# Nanobody variants against a phage gp6-like head-tail connector protein

The target was a phage gp6-like head-tail connector protein from Lactobacillaceae.

Target sequence: MAETQTDLQRLKNSLRVPDSITEDDAQLQNYLDAAKEYLSNTIDDQDRLSTERAKLVMFSIAELLYQNRGNQKVMKDFPYTLRVLINSLKY

Starting nanobody: QLQLVESGGGLVQAGGSMRLSCAASGTIDLLAMGWHRQAPGKQRELVAKIRAFTPTYDDSVKGRFTISRDNTKNTVYLQMNSLKVEDTAVYYCAAWPFSRSKPVYWGQGTQVTVSS

Predicted complex (target, then binder):
């Protein structure tokens, strides 16, 4: 069933951060925005970008950034599984 | 293929308000979205665009029009206030990847007519 949560609410749920805890909301939104910027600049096909699969990859990137906060190089060396998913959107 | 369908246009008195909607057939979270308009005998022109959350407006509509997006509904809105006769046009919704500077896909358009 499709969720009606905002992107931030959905990210917080996947990270097990309660909605009532807002201390990191700005940082989490920055991670979502970074994921959007990366994917929308990497994938040059609006049809592939407009899929739920692309949206799930967006969340996966944001979660990775959260797990590795303080390591800006994680965007240049994604784990293999995530690289496979991103490449599937390119080709 | 992504499809965009505009709605909400019609006839309105000058000084009035109108809200346009654009329903997308897929997720829009990763797309820049925009509204353009084309008056009779004129070229299609940008009215407003929104990349993620930061909107950009043509000078002619600043302070009167507001673009917004609801990614949970895959919908983009254009709230038009203080309408003028010169706002009369066909209004088009558009979408493109952030890597592009111009729209790739367009809706079919909705007519907005502002009467004095």
């Amino acid at each position: 069933m499709a969720e009606t949560q905002t992107d931030l609410q959905r990210l917080k749920n996947s990270l097990r951060v309660p909605d009532s805890i807002t201390e990191d909301d700005a940082q989490l939104q920055n991670y979502l925005d970074a994921a959007k910027e990366y994917l929308s600049n990497t994938i040059d096909d609006q049809d592939r970008l407009s899929t739920e699969r692309a949206k799930l990859v967006m969340f996966s990137i944001a979660e990775l950034l959260y797990q590795n906060r303080g390591n800006q190089k994680v965007m240049k060396d994604f784990p293999y599984t995530l690289r496979v998913l991103i490449n599937s959107l390119k080709y | 293929q992504l499809q965009l369908v505009e709605s909400g246009g019609g006839l309105v008195q000058a000084g009035g308000s109108m809200r346009l909607s654009c329903a997308a057939s897929g997720t829009i979270d990763l797309l820049a979205m925009g509204w353009h308009r084309q008056a009779p005998g004129k070229q299609r022109e940008l009215v407003a665009k929104i990349r993620a959350f930061t909107p950009t407006y043509d000078d002619s509509v600043k302070g009167r029009f507001t673009i917004s997006r609801d990614n949970t509904k895959n919908t983009v809105y254009l709230q038009m206030n203080s309408l003028k006769v010169e706002d009369t046009a066909v209004y088009y919704c558009a979408a493109w990847p952030f890597s592009r500077s111009k729209p790739v896909y367009w809706g079919q358009g909705t007519q907005v007519t502002v009467s004095s």

All structures here were computed, and the effects on binding are predictions that have not been tested experimentally.

## CDR1 and CDR3 around the target's Ser40 and Leu49

The first design changed the binder's leucine 30 to phenylalanine, phenylalanine 98 to threonine and valine 104 to serine (numbered sequentially along the chain). Leu30 had nestled among the target's Lys36, Leu39, Leu49, Ala54 and Met58, Phe98 had lain against its Lys36, Glu37 and Ser40, and Val104 had touched its Gln46. Predicted binding was greatly reduced, and the starting nanobody remained the working design. No reliable bound arrangement emerged. Crowding at position 30 and loss of the ring at 98 were both plausible causes.

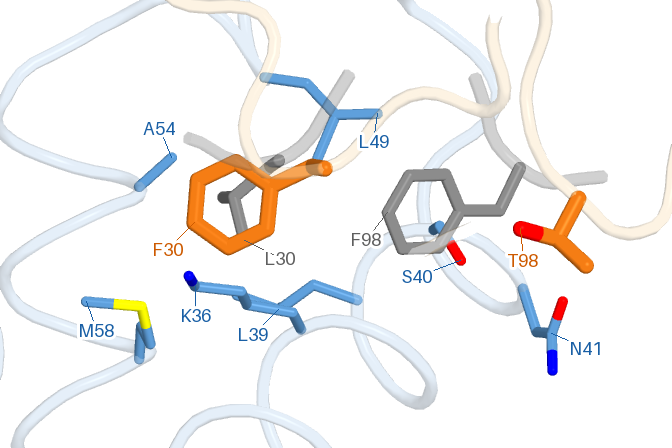
Leucine 30 to phenylalanine and phenylalanine 98 to threonine, with old side chains in gray, new ones in orange and target residues, including Lys36, Ser40 and Leu49, in blue. These views use one predicted model apiece and draw its polar contacts as dashes; the text follows the consensus of the predictions, so the two can differ.

The next design combined glycine 26 to serine with proline 97 to leucine. Gly26 had only grazed the target's Ser50, while Pro97 had rested on its Gln46 and Leu49. The modelled interface deteriorated sharply, leaving the binder's placement uncertain. Glycine permits unusual backbone angles and proline restricts them, so either replacement may have reshaped a loop.

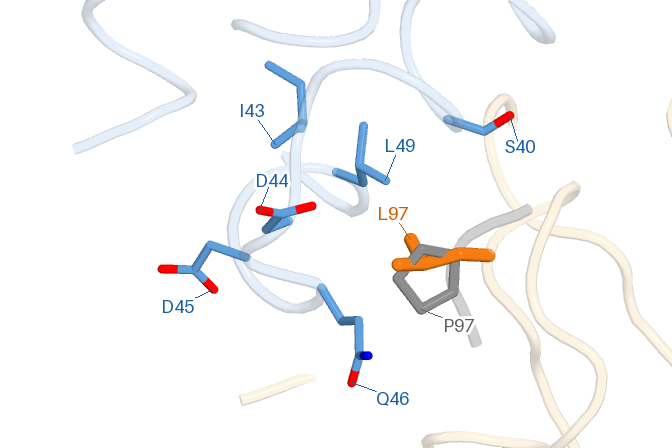
Proline 97 to leucine beside target Gln46 and Leu49.

Leucine 30 to tryptophan came with serine 99 to asparagine. Leu30 had occupied the largely nonpolar patch around target Leu39 and Met58, and Ser99 had touched target Asn41 and hydrogen-bonded to Asp44. Predicted binding was much reduced, with no dependable complex to inspect. Tryptophan may have been too bulky for the patch, although its effect could not be separated from that of Asn99.

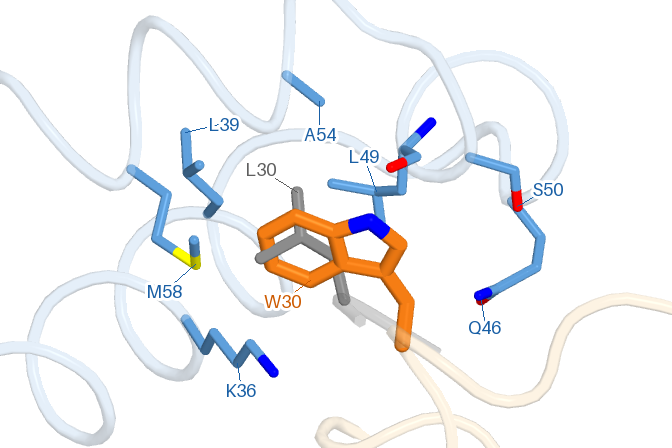
Leucine 30 to tryptophan among target Leu39, Leu49, Ala54 and Met58.

Serine 99 to tyrosine then altered just the residue beside the target's Asn41 and Asp44. This reduced predicted binding. The nanobody adopted a different pose, in which Tyr99 met target Tyr31, Leu65, Asn68 and Arg69 and hydrogen-bonded to the backbone of Met75. The move suggested that the original site had little room for a ring, and the new contacts did not amount to a better interface.

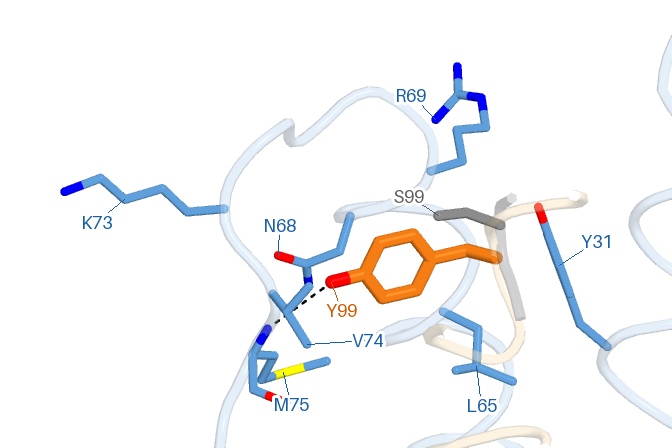
Serine 99 to tyrosine near target Tyr31, Leu65 and Met75, with the old binder superimposed on the new pose.

Another design changed aspartate 29 to tyrosine and arginine 100 to histidine. Asp29 had formed a salt bridge with target Lys55 while lying near the similarly charged Asp7, and Arg100 had paired with target Asp44. A large deterioration of the modelled interface followed, and no clear pose was obtained. Tyrosine's bulk or the loss of arginine's reach and charge could have been responsible.

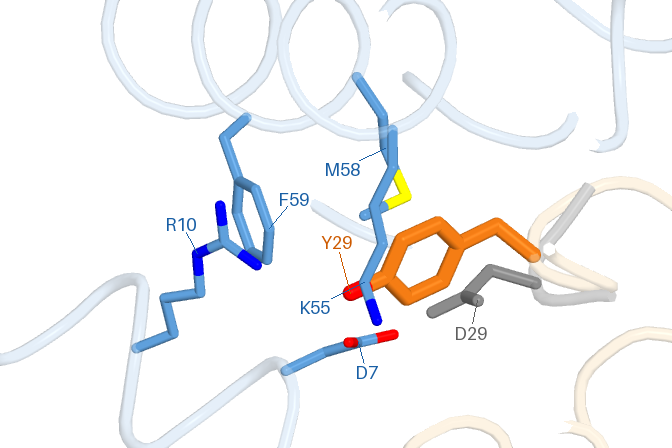
Aspartate 29 to tyrosine near target Asp7 and Lys55, overlaid on the earlier pose.

Phenylalanine 98 to asparagine, made alone, replaced the ring lying across the target's Lys36, Glu37 and Ser40. Predicted binding was severely reduced, and the binder could not be placed with confidence. Even charged residues such as lysine and glutamate have nonpolar stems, and a broad ring probably covered these better than a small polar amide could.

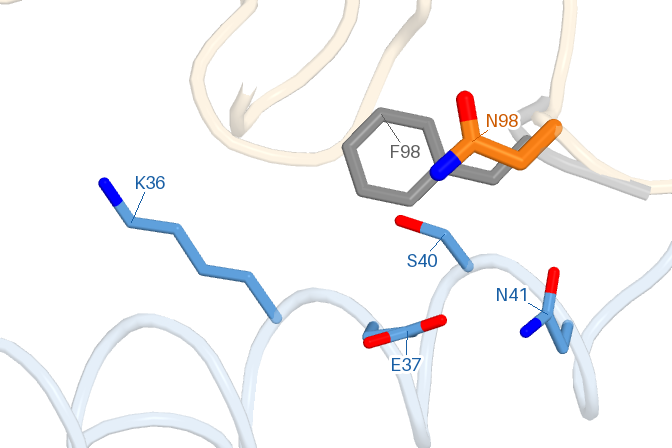
Phenylalanine 98 to asparagine against target Lys36, Glu37 and Ser40.

Leucine 31 to phenylalanine, alanine 32 to valine and serine 99 to arginine were made together. Leu31 had contacted target Gln46 and Leu49, Ala32 had no consistent partner, and Ser99 had met target Asn41 and Asp44. The modelled interface deteriorated badly, yielding no trustworthy contacts. Every replacement added volume, so crowding was a reasonable guess, though its location was unknown.

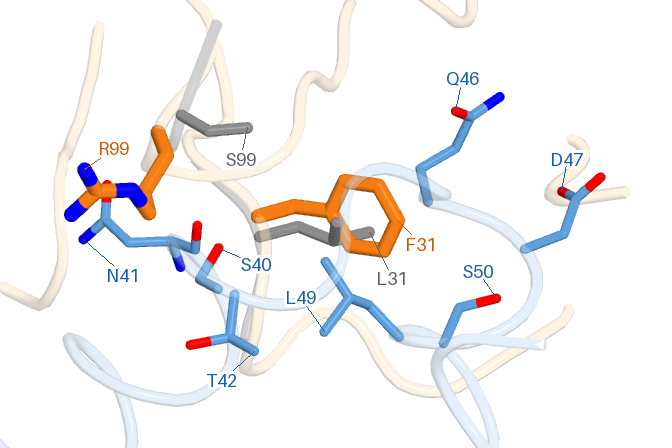
Serine 99 to arginine and leucine 31 to phenylalanine near target Asn41, Gln46 and Leu49, overlaid on the earlier pose.

Leucine 30 to asparagine was paired with arginine 100 to histidine, affecting the nonpolar contacts around target Leu39 and the salt bridge to target Asp44. The result was a steep reduction in predicted binding, without a well-defined complex. Asparagine is close to leucine in size, but burying its amide without hydrogen-bond partners would be costly. His100 may also have contributed.

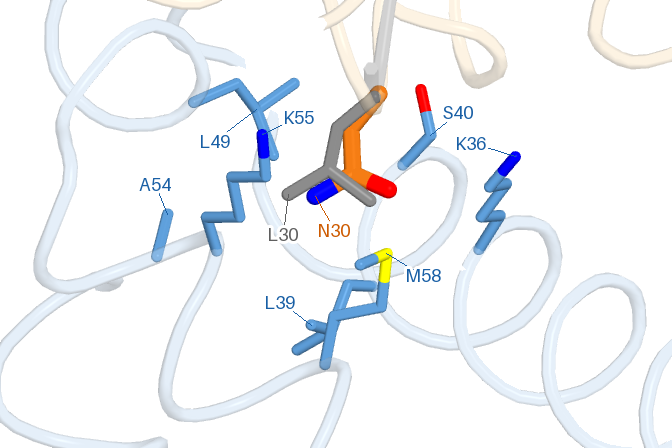
Leucine 30 to asparagine among target Leu39, Ala54 and Met58, overlaid on the earlier pose.

## CDR2 and the tip of CDR3

One design brought together phenylalanine 53 to valine, serine 99 to glycine and arginine 100 to serine. Phe53 had skimmed the target's Gln29, Asp33 and Lys36, while Ser99 and Arg100 had both engaged its Asp44. Predicted binding was strongly reduced. With no credible pose, this design alone could not show which replacement mattered.

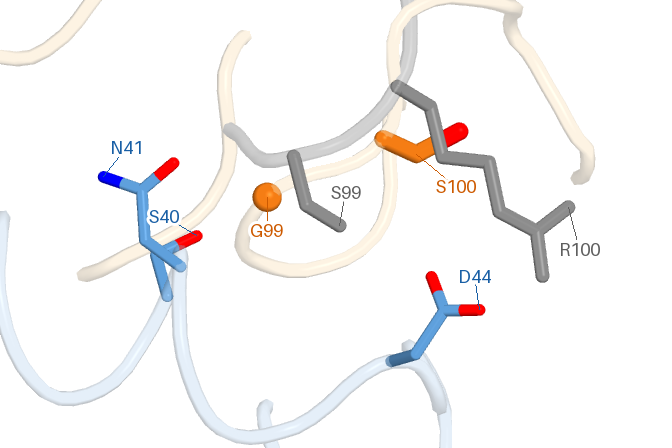
Serine 99 to glycine and arginine 100 to serine near target Ser40, Asn41 and Asp44, overlaid on the earlier pose.

Phenylalanine 53 to valine was then made by itself, shrinking the side chain near target Gln29, Asp33 and Lys36. The modelled interface improved, and this became the working design. Val53 only brushed target Gln29, so new contacts did not explain the gain; perhaps the ring had hindered a close approach. The comparison also pointed to the CDR3 pair as the problem in the preceding design.

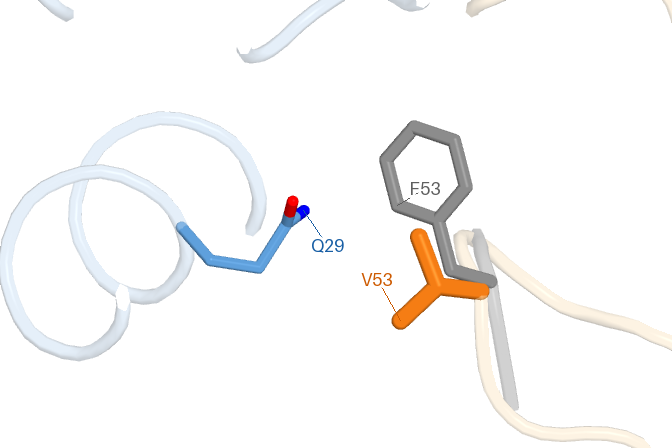
Phenylalanine 53 to valine beside target Gln29, with the old binder superimposed on the new pose.

## The polar contacts of CDR1 and CDR2

With Val53 in place, the next design changed threonine 27 to asparagine, aspartate 29 to serine and lysine 102 to arginine. Thr27 had hydrogen-bonded to the backbone of target Ser50 and Thr51, Asp29 had sat between target Lys55 and Asp7, and Lys102 had made no lasting contact. Predicted binding was improved, and all three replacements entered the working design.

Asn27 kept the backbone bond to target Ser50 and hydrogen-bonded to Glu52. Ser29 gave up the salt bridge to target Lys55 but formed a hydrogen bond with Asp7, while Arg102 found no steady partner. Elsewhere, binder Phe98 gained a backbone-to-backbone bond with target Ser40, and binder Tyr105 lost its bond to target Asp47. The benefit could not be assigned to any one replacement.

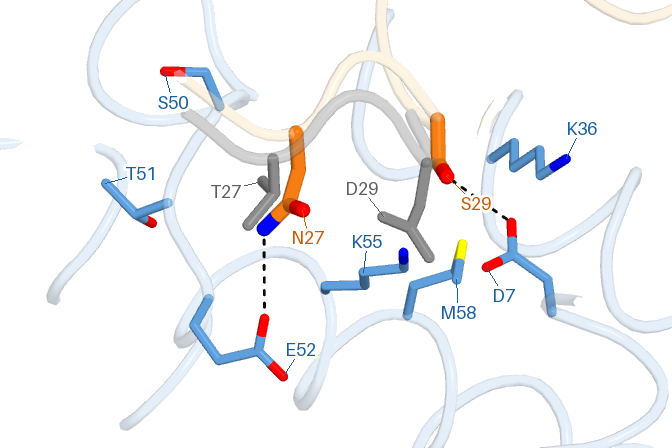
Threonine 27 to asparagine and aspartate 29 to serine near target Asp7, Ser50, Glu52 and Lys55.

Leucine 31 to asparagine and arginine 51 to lysine followed. Leu31 had leaned on the target's Gln46 and Leu49, and Arg51 had formed a salt bridge with its Glu37. The modelled interface deteriorated greatly, and the binder's position became unclear. Lysine kept the charge but lacked arginine's reach and hydrogen-bonding geometry, while asparagine offered less nonpolar surface than leucine. Either difference might have mattered.

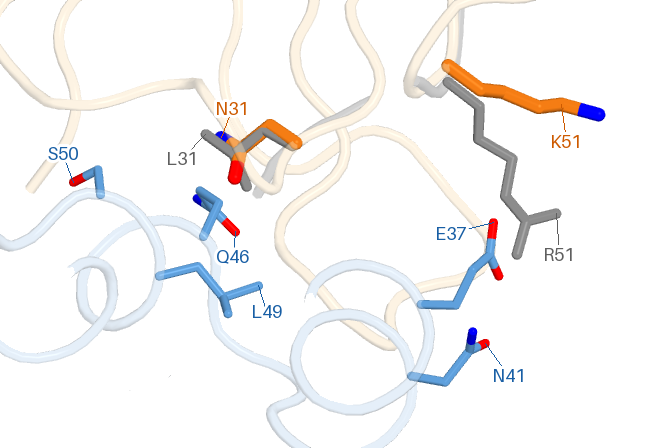
Arginine 51 to lysine and leucine 31 to asparagine near target Glu37, Gln46 and Leu49, overlaid on the earlier pose.

Asparagine 27 to threonine was combined with threonine 56 to aspartate and serine 99 to glycine. Asn27 had bonded to target Ser50 and Glu52, Thr56 had no regular contact, and Ser99 had bonded to target Ser40 and Asp44. Predicted binding was far lower than for the working design, and no convincing complex formed. Glycine may have loosened CDR3 as well as removing a hydroxyl, but the other replacements were not ruled out.

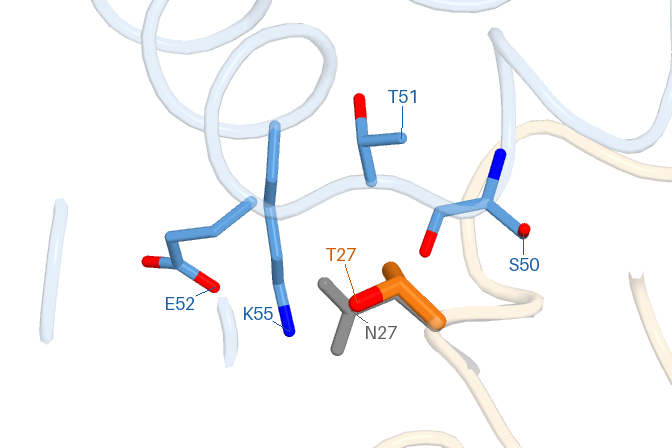
Asparagine 27 to threonine beside target Ser50, Thr51 and Glu52, overlaid on the earlier pose.

Serine 29 to aspartate put a charge back on the residue that had hydrogen-bonded to target Asp7. Predicted binding was essentially unchanged, and the working design kept serine. Asp29 recovered the salt bridge with target Lys55 but again lay near Asp7, so attraction and repulsion may have roughly cancelled. Ser29 alone was therefore unlikely to explain the earlier improvement.

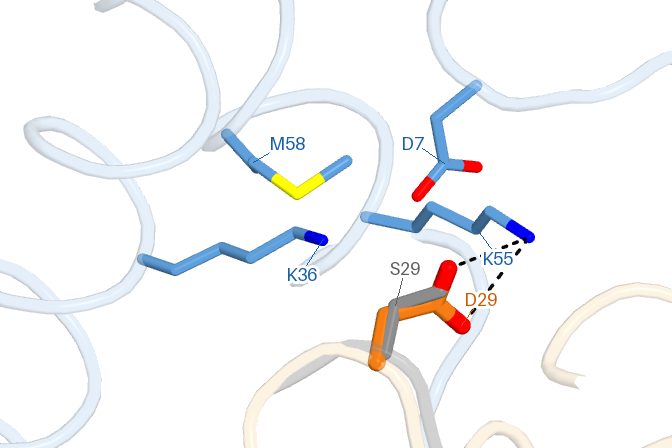
Serine 29 to aspartate near target Asp7 and Lys55.

Asparagine 27 to threonine was next paired with alanine 52 to serine. Asn27 had contacted the target's Ser50, Glu52 and Lys55, whereas Ala52 had lacked a stable partner. This pair improved the modelled interface and was carried into the working design.

Ser52 hydrogen-bonded to target Gln29, Asp33 and Lys36, and Thr27 retained the bonds to target Ser50 and Glu52 while also touching Thr51. Nearby, binder Ser29 gained bonds to target Lys36 and Lys55, although binder Leu30 lost its backbone bond to target Ser40. A small hydroxyl reaching into a polar cluster was a plausible source of the gain, but Ser52 was never tested alone.

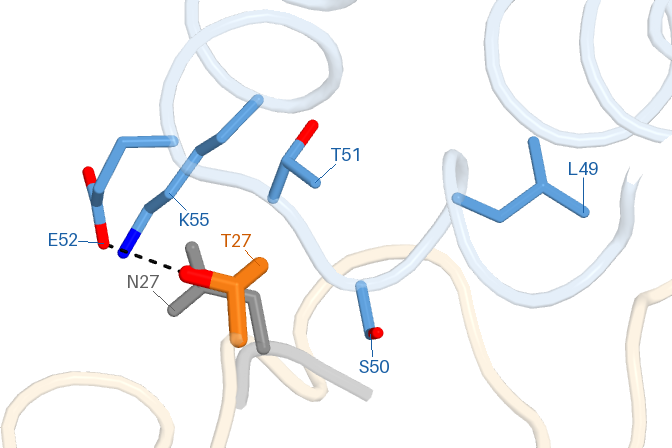
Asparagine 27 to threonine against target Ser50, Thr51, Glu52 and Lys55.

## Along the target helix from Asp33 to Asn41

Leucine 30 to glutamate and phenylalanine 98 to glutamate came together. In the working design, Leu30 had sat against target Leu39, Ala54, Lys55 and Met58, and Phe98 had covered target Asp33, Lys36 and Glu37. Predicted binding was drastically reduced, with no reliable pose. Burying a charge at position 30 was probably unfavorable, and Glu98 may have been repelled by the target's acidic residues.

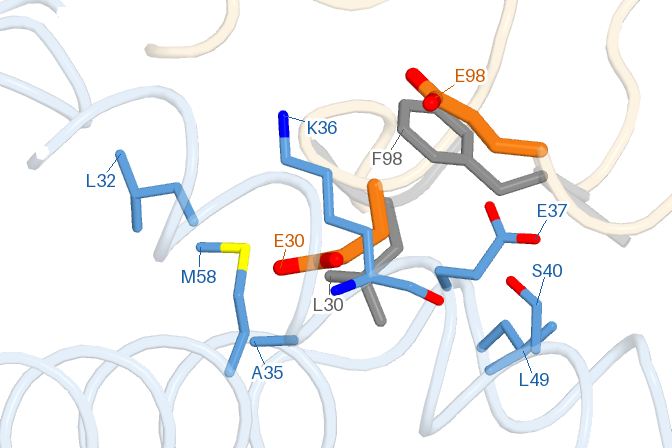
Leucine 30 to glutamate and phenylalanine 98 to glutamate near target Lys36, Glu37 and Met58, overlaid on the earlier pose.

Serine 99 to glycine and arginine 100 to serine were also tried on this background. Ser99 had hydrogen-bonded to the backbone of target Ser40 and touched Asn41, while Arg100 by now made only glancing contact with target Gln46. The modelled interface deteriorated severely, and the bound arrangement was left unresolved. Arginine's marginal contact made the loss of Ser99 the likelier cause, though an effect of charge or loop shape at position 100 remained possible.

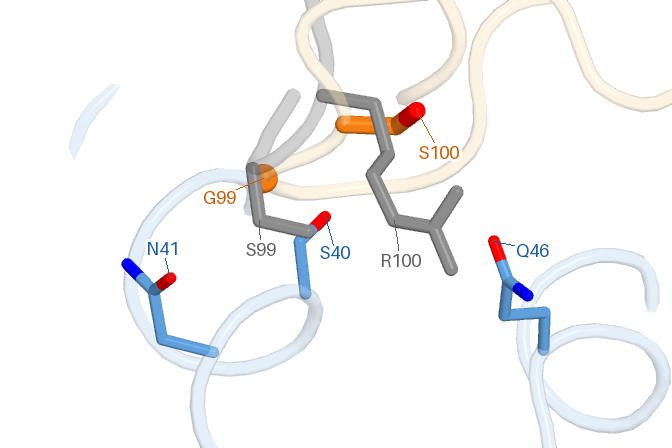
Serine 99 to glycine and arginine 100 to serine near target Ser40, Asn41 and Gln46, overlaid on the earlier pose.

## The interface as a whole

The best design differed from the start by aspartate 29 to serine, alanine 52 to serine, phenylalanine 53 to valine and lysine 102 to arginine. Its predicted binding was greatly improved over that of the starting nanobody, and its interface was modelled with confidence.

Best design: QLQLVESGGGLVQAGGSMRLSCAASGTISLLAMGWHRQAPGKQRELVAKIRSVTPTYDDSVKGRFTISRDNTKNTVYLQMNSLKVEDTAVYYCAAWPFSRSRPVYWGQGTQVTVSS

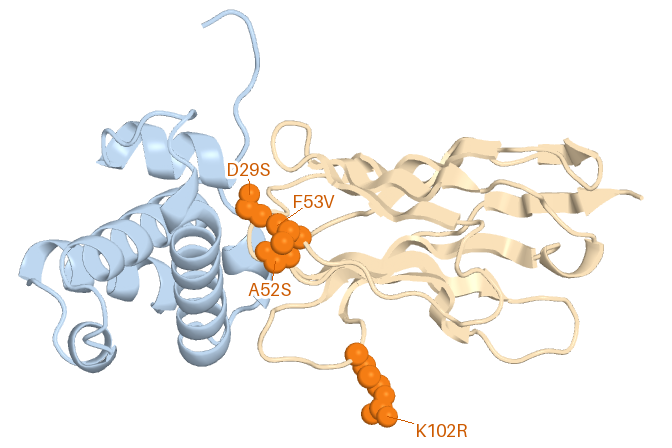
The whole final complex, with the target in pale blue, the binder in pale orange and side chains that differ from the start as orange spheres.

The predictions favored a binder with a nonpolar center: a medium-sized aliphatic Leu30 against target Leu39, Ala54 and Met58, and an aromatic Phe98 across target Asp33, Lys36 and Glu37. Beside these, they favored a small, hydrogen-bonding Ser99 at target Ser40 and Asn41. Single replacements supported the preferences at 98 and 99. The case for keeping Leu30, Leu31 and Arg100, along with Pro97 against target Gln46 and Leu49 and Arg51 opposite target Glu37, rested on combined replacements.

Around that center, the predictions favored compact side chains: Thr27 by target Ser50 and Glu52, Ser52 among target Gln29, Asp33 and Lys36, and valine over phenylalanine at binder position 53. Serine and aspartate did about equally well at 29. They argued against a small polar residue at 98 or a large ring at 99 and, less directly, against aromatic, polar or charged residues at 30 and glycine at 99.